Tuning a nanobody against a histidine triad nucleotide-binding protein

The target is a histidine triad nucleotide-binding protein from Chloroflexota, possibly a single domain of it. The binder is a 118-residue nanobody, numbered sequentially along its chain rather than by an antibody scheme. All structures and binding effects here are computed, not measured.

Target sequence: MTKTSCILCEVAHGRAPGKIHYEDNDIAVFDNVLDWAPIMILFVPKEHISQKQLWQNKDLFHKISTLAVDIGNDICPDGFRLLSNFGSDGLQTQDHAHLHLLGGKRLGFYLNF

Starting nanobody: QVQLQESGGGLVQAGGSLRLSCAASAAISRFYYVGWYRQAPGKERAAAAAAFGDGDTWAADSVKGRFTISRDNAKNTVYLQMNSLKPEDTAVYYCAALTSLDNGKLYWGQGTQVTVSS

Predicted starting complex, target first:
């Protein structure tokens, strides 16, 4: 199921602009741009599902996480960070599940209280 | 706040050409993309074409081969060259700029009417 108001759905199905690195029937992988890190990549299930649904889907999460480690090892051989945000305190801004890969520099500490 | 100013809309005969401009208040390279969406009467707003921050371009299947997007980085401006126009291209065309796919913001221009008569 896709939603027309969801930017990740639109990119994953080719209806909105996105720089695609990889796709198959289940997953689309494309660039993001934020000031978090020089390399930023999103791993996105094509179906509009929540973060919880993705992380609790044994086969799909294994597929996405394995692909993320493979790409991370290839493009960020000195290290990278994988993350997902859950809820407003976790800074989640998109309901559509996605896994971030961050790299391309020495990454900072996680929190600043 | 990003501001987007469109120009170049108007009335054109089928088979004709039109060029839209979108001037952004910030460098194009700072965005994930700057591009164009369109909304035809009775339809949902849909992406038409975009230029990415690194210079690559994207176009929807319905306009590939007919619409070409280009940019002038010195003027922070993106152009949409529309050729071989058809009546079904009639729509309000909105400039749109996206800062990032996640944790970003989508900015919109005010829109410019393109009318293609048969």
């Amino acid at each position: 199921m896709t939603k027309t108001s969801c930017i990740l759905c639109e990119v994953a199905h080719g209806r909105a602009p996105g720089k695609i690195h990889y796709e198959d029937n289940d997953i689309a992988v494309f660039d993001n741009v934020l000031d978090w890190a020089p390399i930023m990549i999103l791993f996105v299930p094509k179906e509009h599902i929540s973060q919880k649904q993705l992380w609790q889907n044994k086969d799909l999460f294994h597929k996405i996480s394995t692909l993320a480690v493979d790409i991370g090892n290839d493009i960020c051989p000195d290290g990278f960070r994988l993350l997902s945000n859950f809820g407003s305190d976790g800074l989640q801004t998109q309901d559509h599940a996605h896994l971030h890969l961050l790299g391309g520099k020495r990454l900072g500490f996680y929190l600043n209280f | 706040q990003v501001q987007l100013q469109e120009s170049g809309g108007g009335l054109v005969q089928a088979g004709g050409s039109l060029r839209l401009s979108c001037a952004a208040s910030a460098a194009i390279s700072r965005f994930y993309y700057v591009g164009w969406y369109r909304q035809a009467p009775g339809k949902e707003r849909a992406a038409a074409a975009a230029a990415f921050g690194d210079g690559d371009t994207w176009a929807a299947d319905s306009v590939k081969g007919r619409f070409t997007i280009s940019r002038d980085n010195a003027k922070n401006t993106v152009y949409l060259q529309m050729n071989s126009l058809k009546p079904e291209d009639t729509a309000v065309y909105y400039c749109a700029a996206l800062t990032s796919l996640d944790n970003g913001k989508l900015y919109w221009g005010q829109g410019t009417q393109v009318t293609v008569s048969s």

The site includes a target loop running from Gly14 to Lys19, a stretch from Phe30 to Trp36, and nearby residues such as Ile7, Leu8, Leu42, Thr93, Gln94 and His100. At the start, the nanobody's CDR2 lies along the first loop, CDR1 bridges the loop and the stretch, and CDR3 reaches the stretch and its neighbors. Each step mutates the parent sequence, meaning the best design so far.

What does T99I/S100G do in CDR3? Predicted affinity is essentially unchanged, and the parent sequence stays. Binder position 99 only grazes target Val33 as either threonine or isoleucine. Gly100 gives up the serine's packing on target Leu34, while binder Asp102 and Asn103 gain backbone hydrogen bonds to target Gln94 and Asn103 leaves Thr93. These small exchanges may simply cancel.

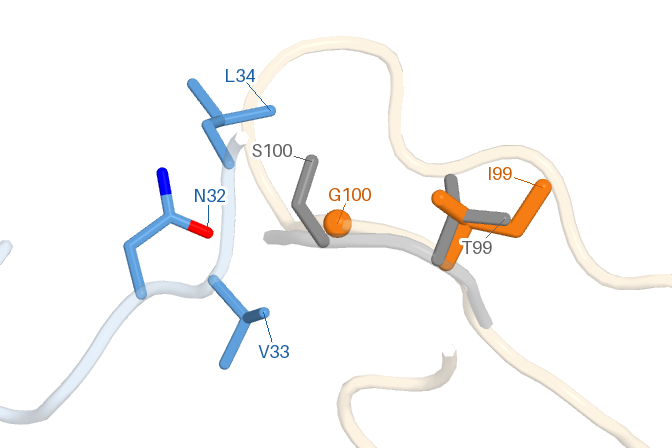
T99I/S100G near target Asn32, Val33 and Leu34, with old side chains in gray, new ones in orange and target residues in blue. Here and below, any dashes link polar atoms that lie close in one sampled model; the discussion ignores those that don't recur across predictions.

How does Y33W in CDR1 fare? It brings a predicted gain and joins the parent sequence. Both tyrosine and tryptophan pack on target Pro17, so the partner is the same. Proline rings stack well against aromatic faces, and the broader indole probably covers this one more fully.

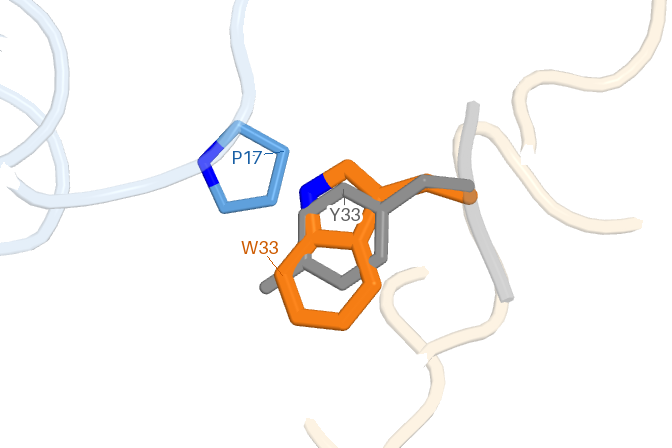
Y33W beside target Pro17.

What happens with W33R? The result is a large predicted loss, and Trp33 is kept. The nanobody no longer has a reliable placement on the target. Arginine is long, but it is flexible and charged, and it probably cannot replace the broad nonpolar face that tryptophan offers target Pro17.

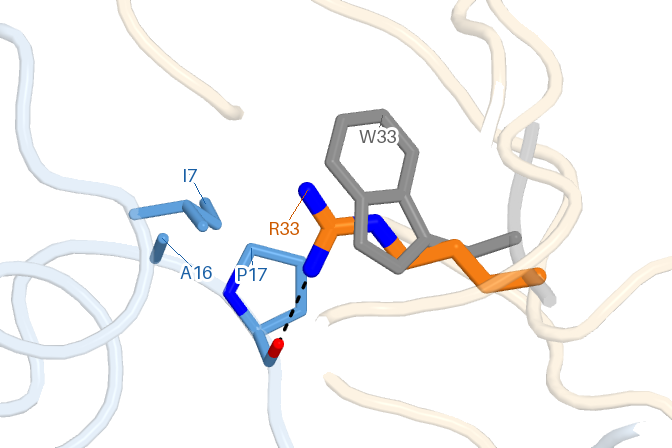
W33R with target Ile7, Ala16 and Pro17.

How does Y32M/F52Y, spanning CDR1 and CDR2, compare? This design is predicted to bind more tightly, and both mutations are carried forward. Binder Tyr32 packed on target Asp31 and Val33 and hydrogen-bonded to the Asp31 backbone, whereas Met32 packs on Asn32 and Val33. Phe52 lay against target Pro17, Gly18 and Lys19; Tyr52 keeps the Lys19 packing and adds a hydrogen bond to the Gly18 backbone. Hydrogen bonds also rearrange in CDR3, where Ser100 gains links to target Asn32 and Val33. A flexible methionine and an added hydroxyl are both plausible helps, but this step cannot separate them.

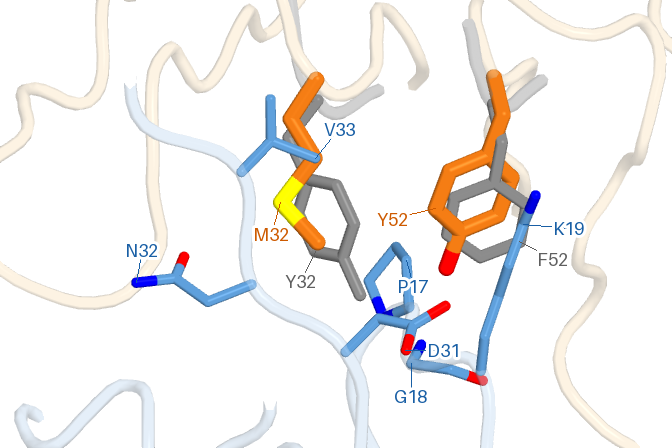
Y32M/F52Y with target Pro17 to Lys19 and Asp31 to Val33.

What is the effect of D56F/T99R? Predicted affinity increases, and the pair enters the parent sequence. In CDR2, Phe56 gives up the aspartate's salt bridge to target Lys19 but still packs on that residue, perhaps because a ring suits the lysine's hydrocarbon stem. Binder Asp54 remains to pair with the charge. Arg99, like the threonine, hardly reaches target Val33. Elsewhere, binder Leu101 gains packing on target Ile7 and Leu8, Trp58 shifts from Arg15 to Gly18, and Ser100 loses its new hydrogen bonds. The gain belongs to the two mutations together.

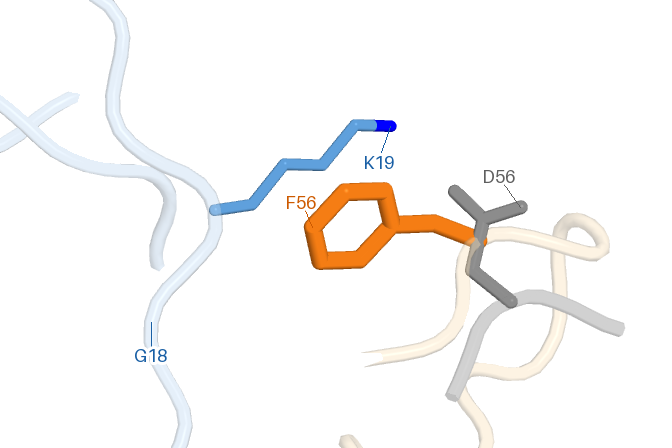
D56F beside target Gly18 and Lys19.

What does A50W do in CDR2? The variant scores far below the parent sequence and is dropped. Ala50 packs on target Pro17, but with tryptophan here no dependable complex is modelled. Binder Trp33 and Trp58 already press on the same proline, so there is probably no room for another large ring.

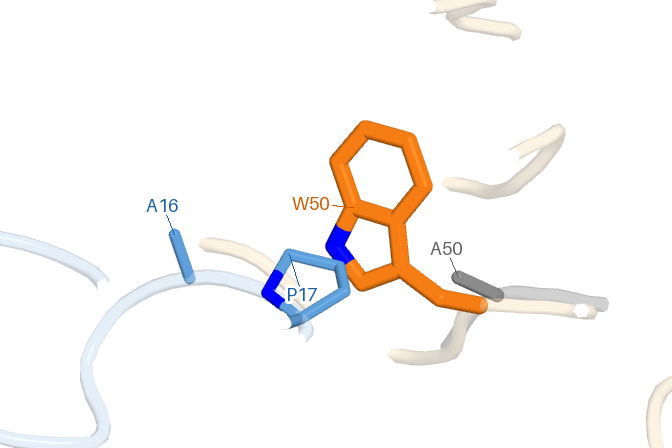
A50W, laid onto the earlier design's pose, with target Ala16 and Pro17.

Where does M32F leave the design? It is predicted to bind more weakly, so Met32 stays. Phenylalanine keeps the packing on target Asn32 and Val33 and adds Asp31, so the contacts alone do not explain the loss. A rigid ring may fit this partly polar surface less comfortably than a chain that can bend.

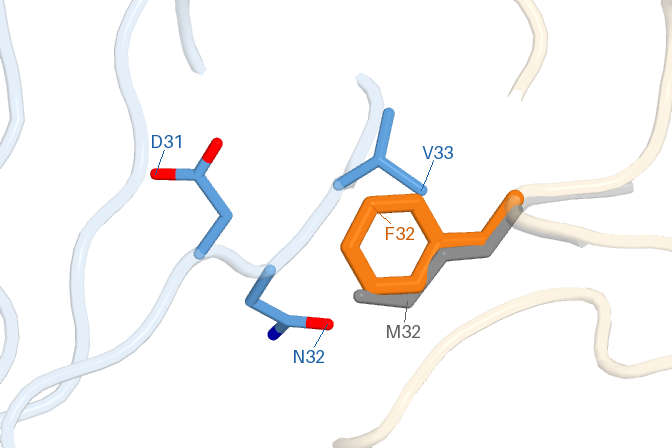
M32F against target Asp31, Asn32 and Val33.

What follows from S100R/L101M? Predicted affinity decreases sharply, and neither mutation is kept. Binder Leu101 sat among target Ile7, Leu8, Phe30, Asn32 and Leu42, with its backbone hydrogen-bonded to Asn32 and Gln94. Met101 merely brushes Val33 and Leu34. Arg100 packs on target Asp35, where the serine made only glancing contacts nearby, and binder Asp102 loses hydrogen bonds to Asn32 and Thr93. CDR3 appears to have left its hydrophobic pocket, though either mutation could be responsible.

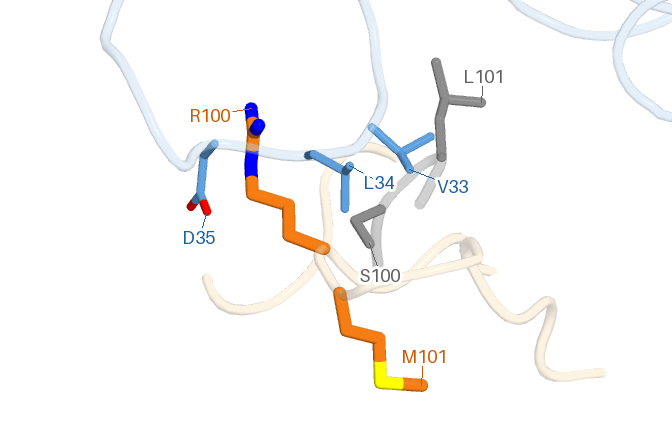
S100R/L101M near target Val33, Leu34 and Asp35, with the old binder laid onto the new pose.

And L101R on its own? This is a predicted loss, and the leucine remains. Arg101 makes no lasting contact with the target, so the pocket packing and both backbone hydrogen bonds disappear. Binder Met32 and Asp102 also lose their contacts with target Asn32. Burying a charge among nonpolar side chains is costly, and the leucine probably helps hold its neighbors in place as well.

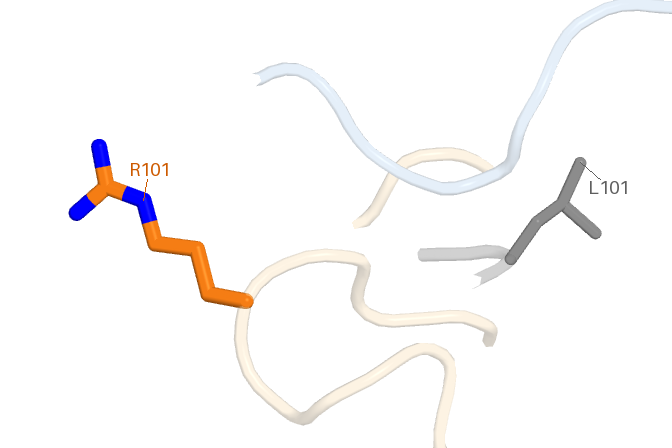
L101R, with the old binder laid onto the new pose and no target residue close enough to be drawn.

How does F56N/D102E turn out? It is predicted to bind much more weakly and is set aside. Asn56 still packs on target Lys19. Glu102 keeps the aspartate's contacts with target Asn32, Leu34, Thr93 and Gln94, and also reaches His100. The one notable casualty is the backbone hydrogen bond from binder Leu101 to target Asn32. The longer acid may displace CDR3, or asparagine may cover the lysine poorly, but the contacts do little to account for so large a drop.

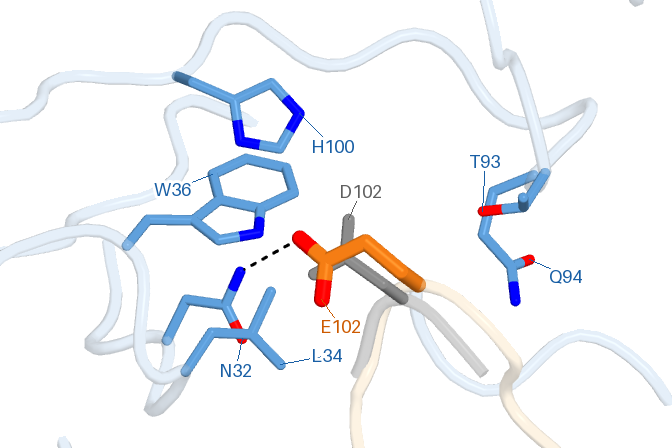
D102E among target Asn32, Leu34, Trp36, Thr93, Gln94 and His100.

What comes of A50L/W58V in CDR2? A large predicted loss results, and the parent sequence stands. Ala50 touched target Pro17 and Trp58 spread across Ala16, Pro17 and Gly18, but the variant has no credible docked position. Leucine may crowd the proline while valine is too short to cover the loop, and their shares of the loss are unknown.

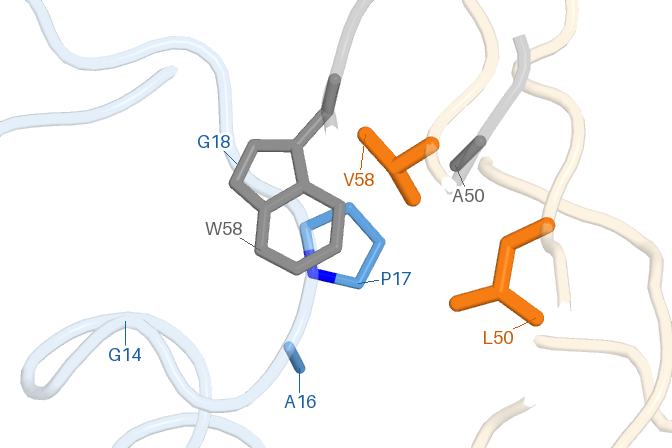
A50L/W58V with target Gly14, Ala16, Pro17 and Gly18.

What does M32Y/W33Y, a return to the starting CDR1, give? It scores far below the parent sequence and is discarded. Binder Met32 packed on target Asn32 and Val33, and Trp33 on Pro17; with the tyrosines, the placement becomes uncertain. The direction agrees with the separate results for M32F and Y33W. Its size is harder to explain, since both tyrosines contacted the target in the starting design, and it suggests that their fit depends on the surrounding sequence.

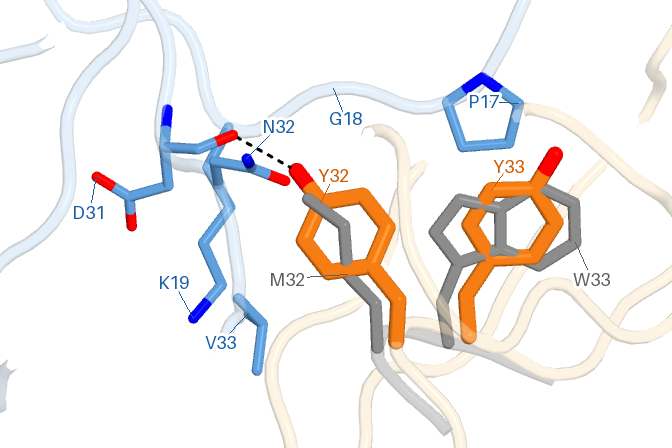
M32Y/W33Y with target Pro17 to Lys19 and Asp31 to Val33.

How does A50I/L101I perform? Predicted affinity decreases steeply, and the pair is not adopted. No trustworthy complex emerges to replace the contacts of Ala50 on target Pro17 and Leu101 in the pocket. Isoleucine is as hydrophobic as leucine but branches closer to the backbone, which may spoil the fit at 101. Added bulk at 50 could also be enough by itself.

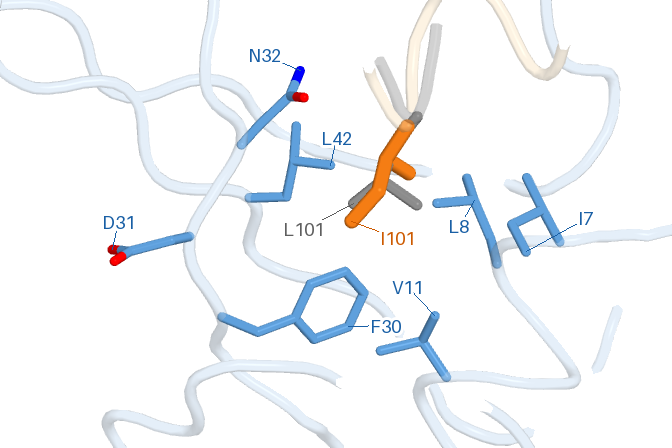
L101I among target Ile7, Leu8, Val11, Phe30, Asn32 and Leu42.

What about A50L/L101H? The design is predicted to bind far more weakly, leaving the parent sequence in place. Again the nanobody finds no settled position. Histidine would bring a flat, polar ring to the pocket lined by target Ile7, Leu8 and Phe30, but possible crowding of Pro17 by Leu50 prevents any verdict on histidine alone.

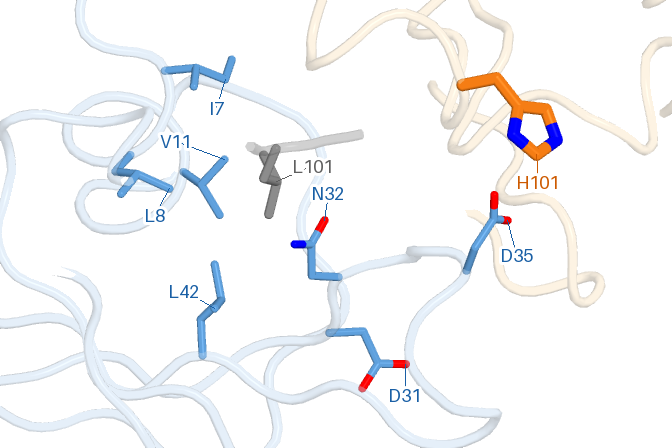
L101H, laid onto the earlier design's pose, near target Ile7, Leu8, Val11, Asn32 and Leu42.

What changes with W33F/A50S? There is a large predicted loss, and both mutations are dropped. Phe33 and Ser50 still pack on target Pro17, as their predecessors did, so no missing contact explains it. The smaller ring may cover less of the proline, and the serine may place a hydroxyl where a nonpolar methyl fits better.

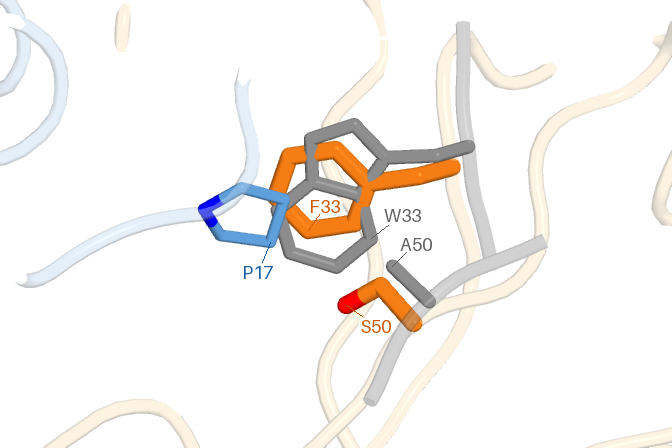
W33F/A50S beside target Pro17.

How does A50F/L101V compare? It scores well below the parent sequence, a large loss, and is not kept. The model gives no convincing arrangement for the complex. Phenylalanine probably overfills the space Ala50 occupied beside target Pro17, and valine may reach less deeply toward Phe30 and Leu42 than leucine does. As with the other pairs at these positions, the effects cannot be separated.

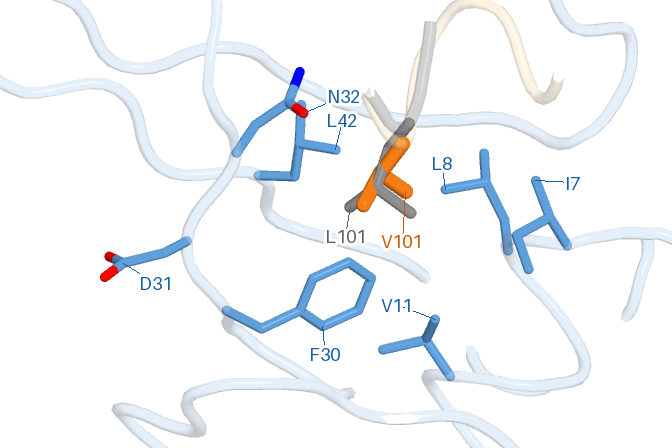
L101V among target Ile7, Leu8, Val11, Phe30, Asn32 and Leu42.

What does Y52F/R99E do? Predicted affinity holds about level, and the parent sequence is retained. Binder Tyr52 hydrogen-bonded to the backbone of target Pro17 and Gly18 and packed on Lys19; Phe52 packs on Pro17 and Gly18 instead. Position 99 stays at the fringe of target Val33 despite its reversed charge, and binder Asp54 comes near the like-charged target Asp31. Unless the two mutations offset each other, neither the hydroxyl at 52 nor the charge at 99 matters much.

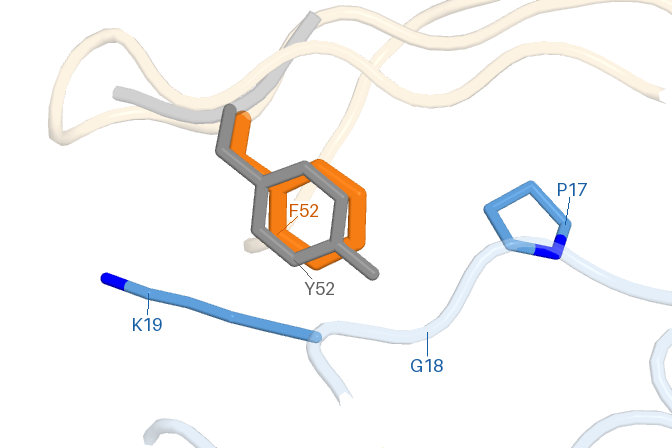
Y52F with target Pro17, Gly18 and Lys19.

And what is the result of Y52R? The variant is predicted to bind more weakly, so Tyr52 stays. Arginine forms a salt bridge with target Asp31, but it loses the tyrosine's contacts and puts a positive charge close to Lys19. Binder Asp54 loses its own salt bridge to that lysine, and Trp58 shifts from Gly18 to Arg15. The new ion pair apparently does not repay the disturbance along the loop.

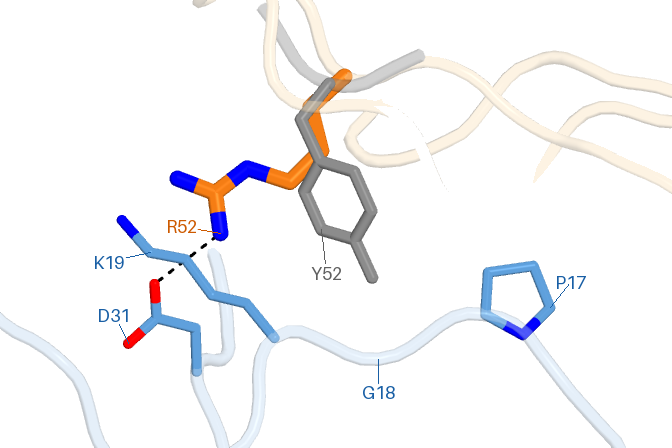
Y52R with target Pro17, Gly18, Lys19 and Asp31.

How does W33Y/F56D fare? Predicted affinity decreases, and the parent sequence is unchanged. Tyr33 still packs on target Pro17, and Asp56 keeps the Lys19 packing while restoring a salt bridge. However, binder Met32 loses target Asn32, and Trp58 moves from Gly18 to Arg15. Since tryptophan already scored above tyrosine at 33, this loss cannot be assigned to position 56.

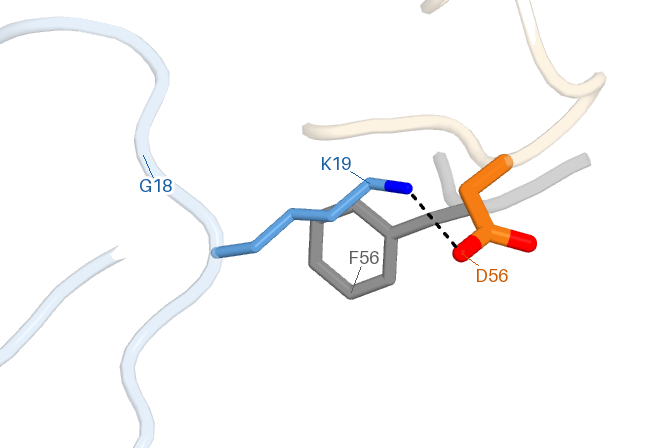
F56D beside target Gly18 and Lys19.

The best design overall carries Y32M/Y33W/F52Y/D56F/T99R. It is predicted to bind much more tightly than the starting nanobody, and its interface is modelled with confidence.

Final nanobody: QVQLQESGGGLVQAGGSLRLSCAASAAISRFMWVGWYRQAPGKERAAAAAAYGDGFTWAADSVKGRFTISRDNAKNTVYLQMNSLKPEDTAVYYCAALRSLDNGKLYWGQGTQVTVSS

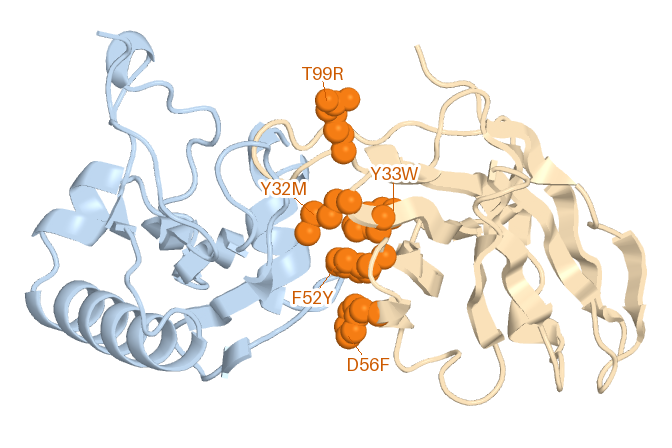
The whole final complex, with the target in pale blue, the binder in pale orange and side chains that differ from the start as orange spheres.

The predictions favor a binder that grips two patches of this target. At target Pro17, they favor tryptophan at binder position 33 and alanine at 50, with Trp58 lying along the loop, although that residue is never mutated alone. Around target Gly18 and Lys19, they favor an aromatic ring at 52, either tyrosine or apparently phenylalanine, alongside the Asp54 salt bridge. Phe56 suits the lysine too, though the evidence comes only from paired mutations.

At the second patch, the predictions favor leucine at binder position 101, filling the pocket of target Ile7, Leu8, Phe30 and Leu42, with Asp102 hydrogen-bonding beside it. Flexible Met32 is preferred to phenylalanine against target Asn32 and Val33, while position 99 seems tolerant. They disfavor arginine at 33, 52 or 101 and bulk at 50, and every design that replaces Ala50 or Leu101 scores below its parent sequence. Close nonpolar fit appears to count for more here than an extra salt bridge.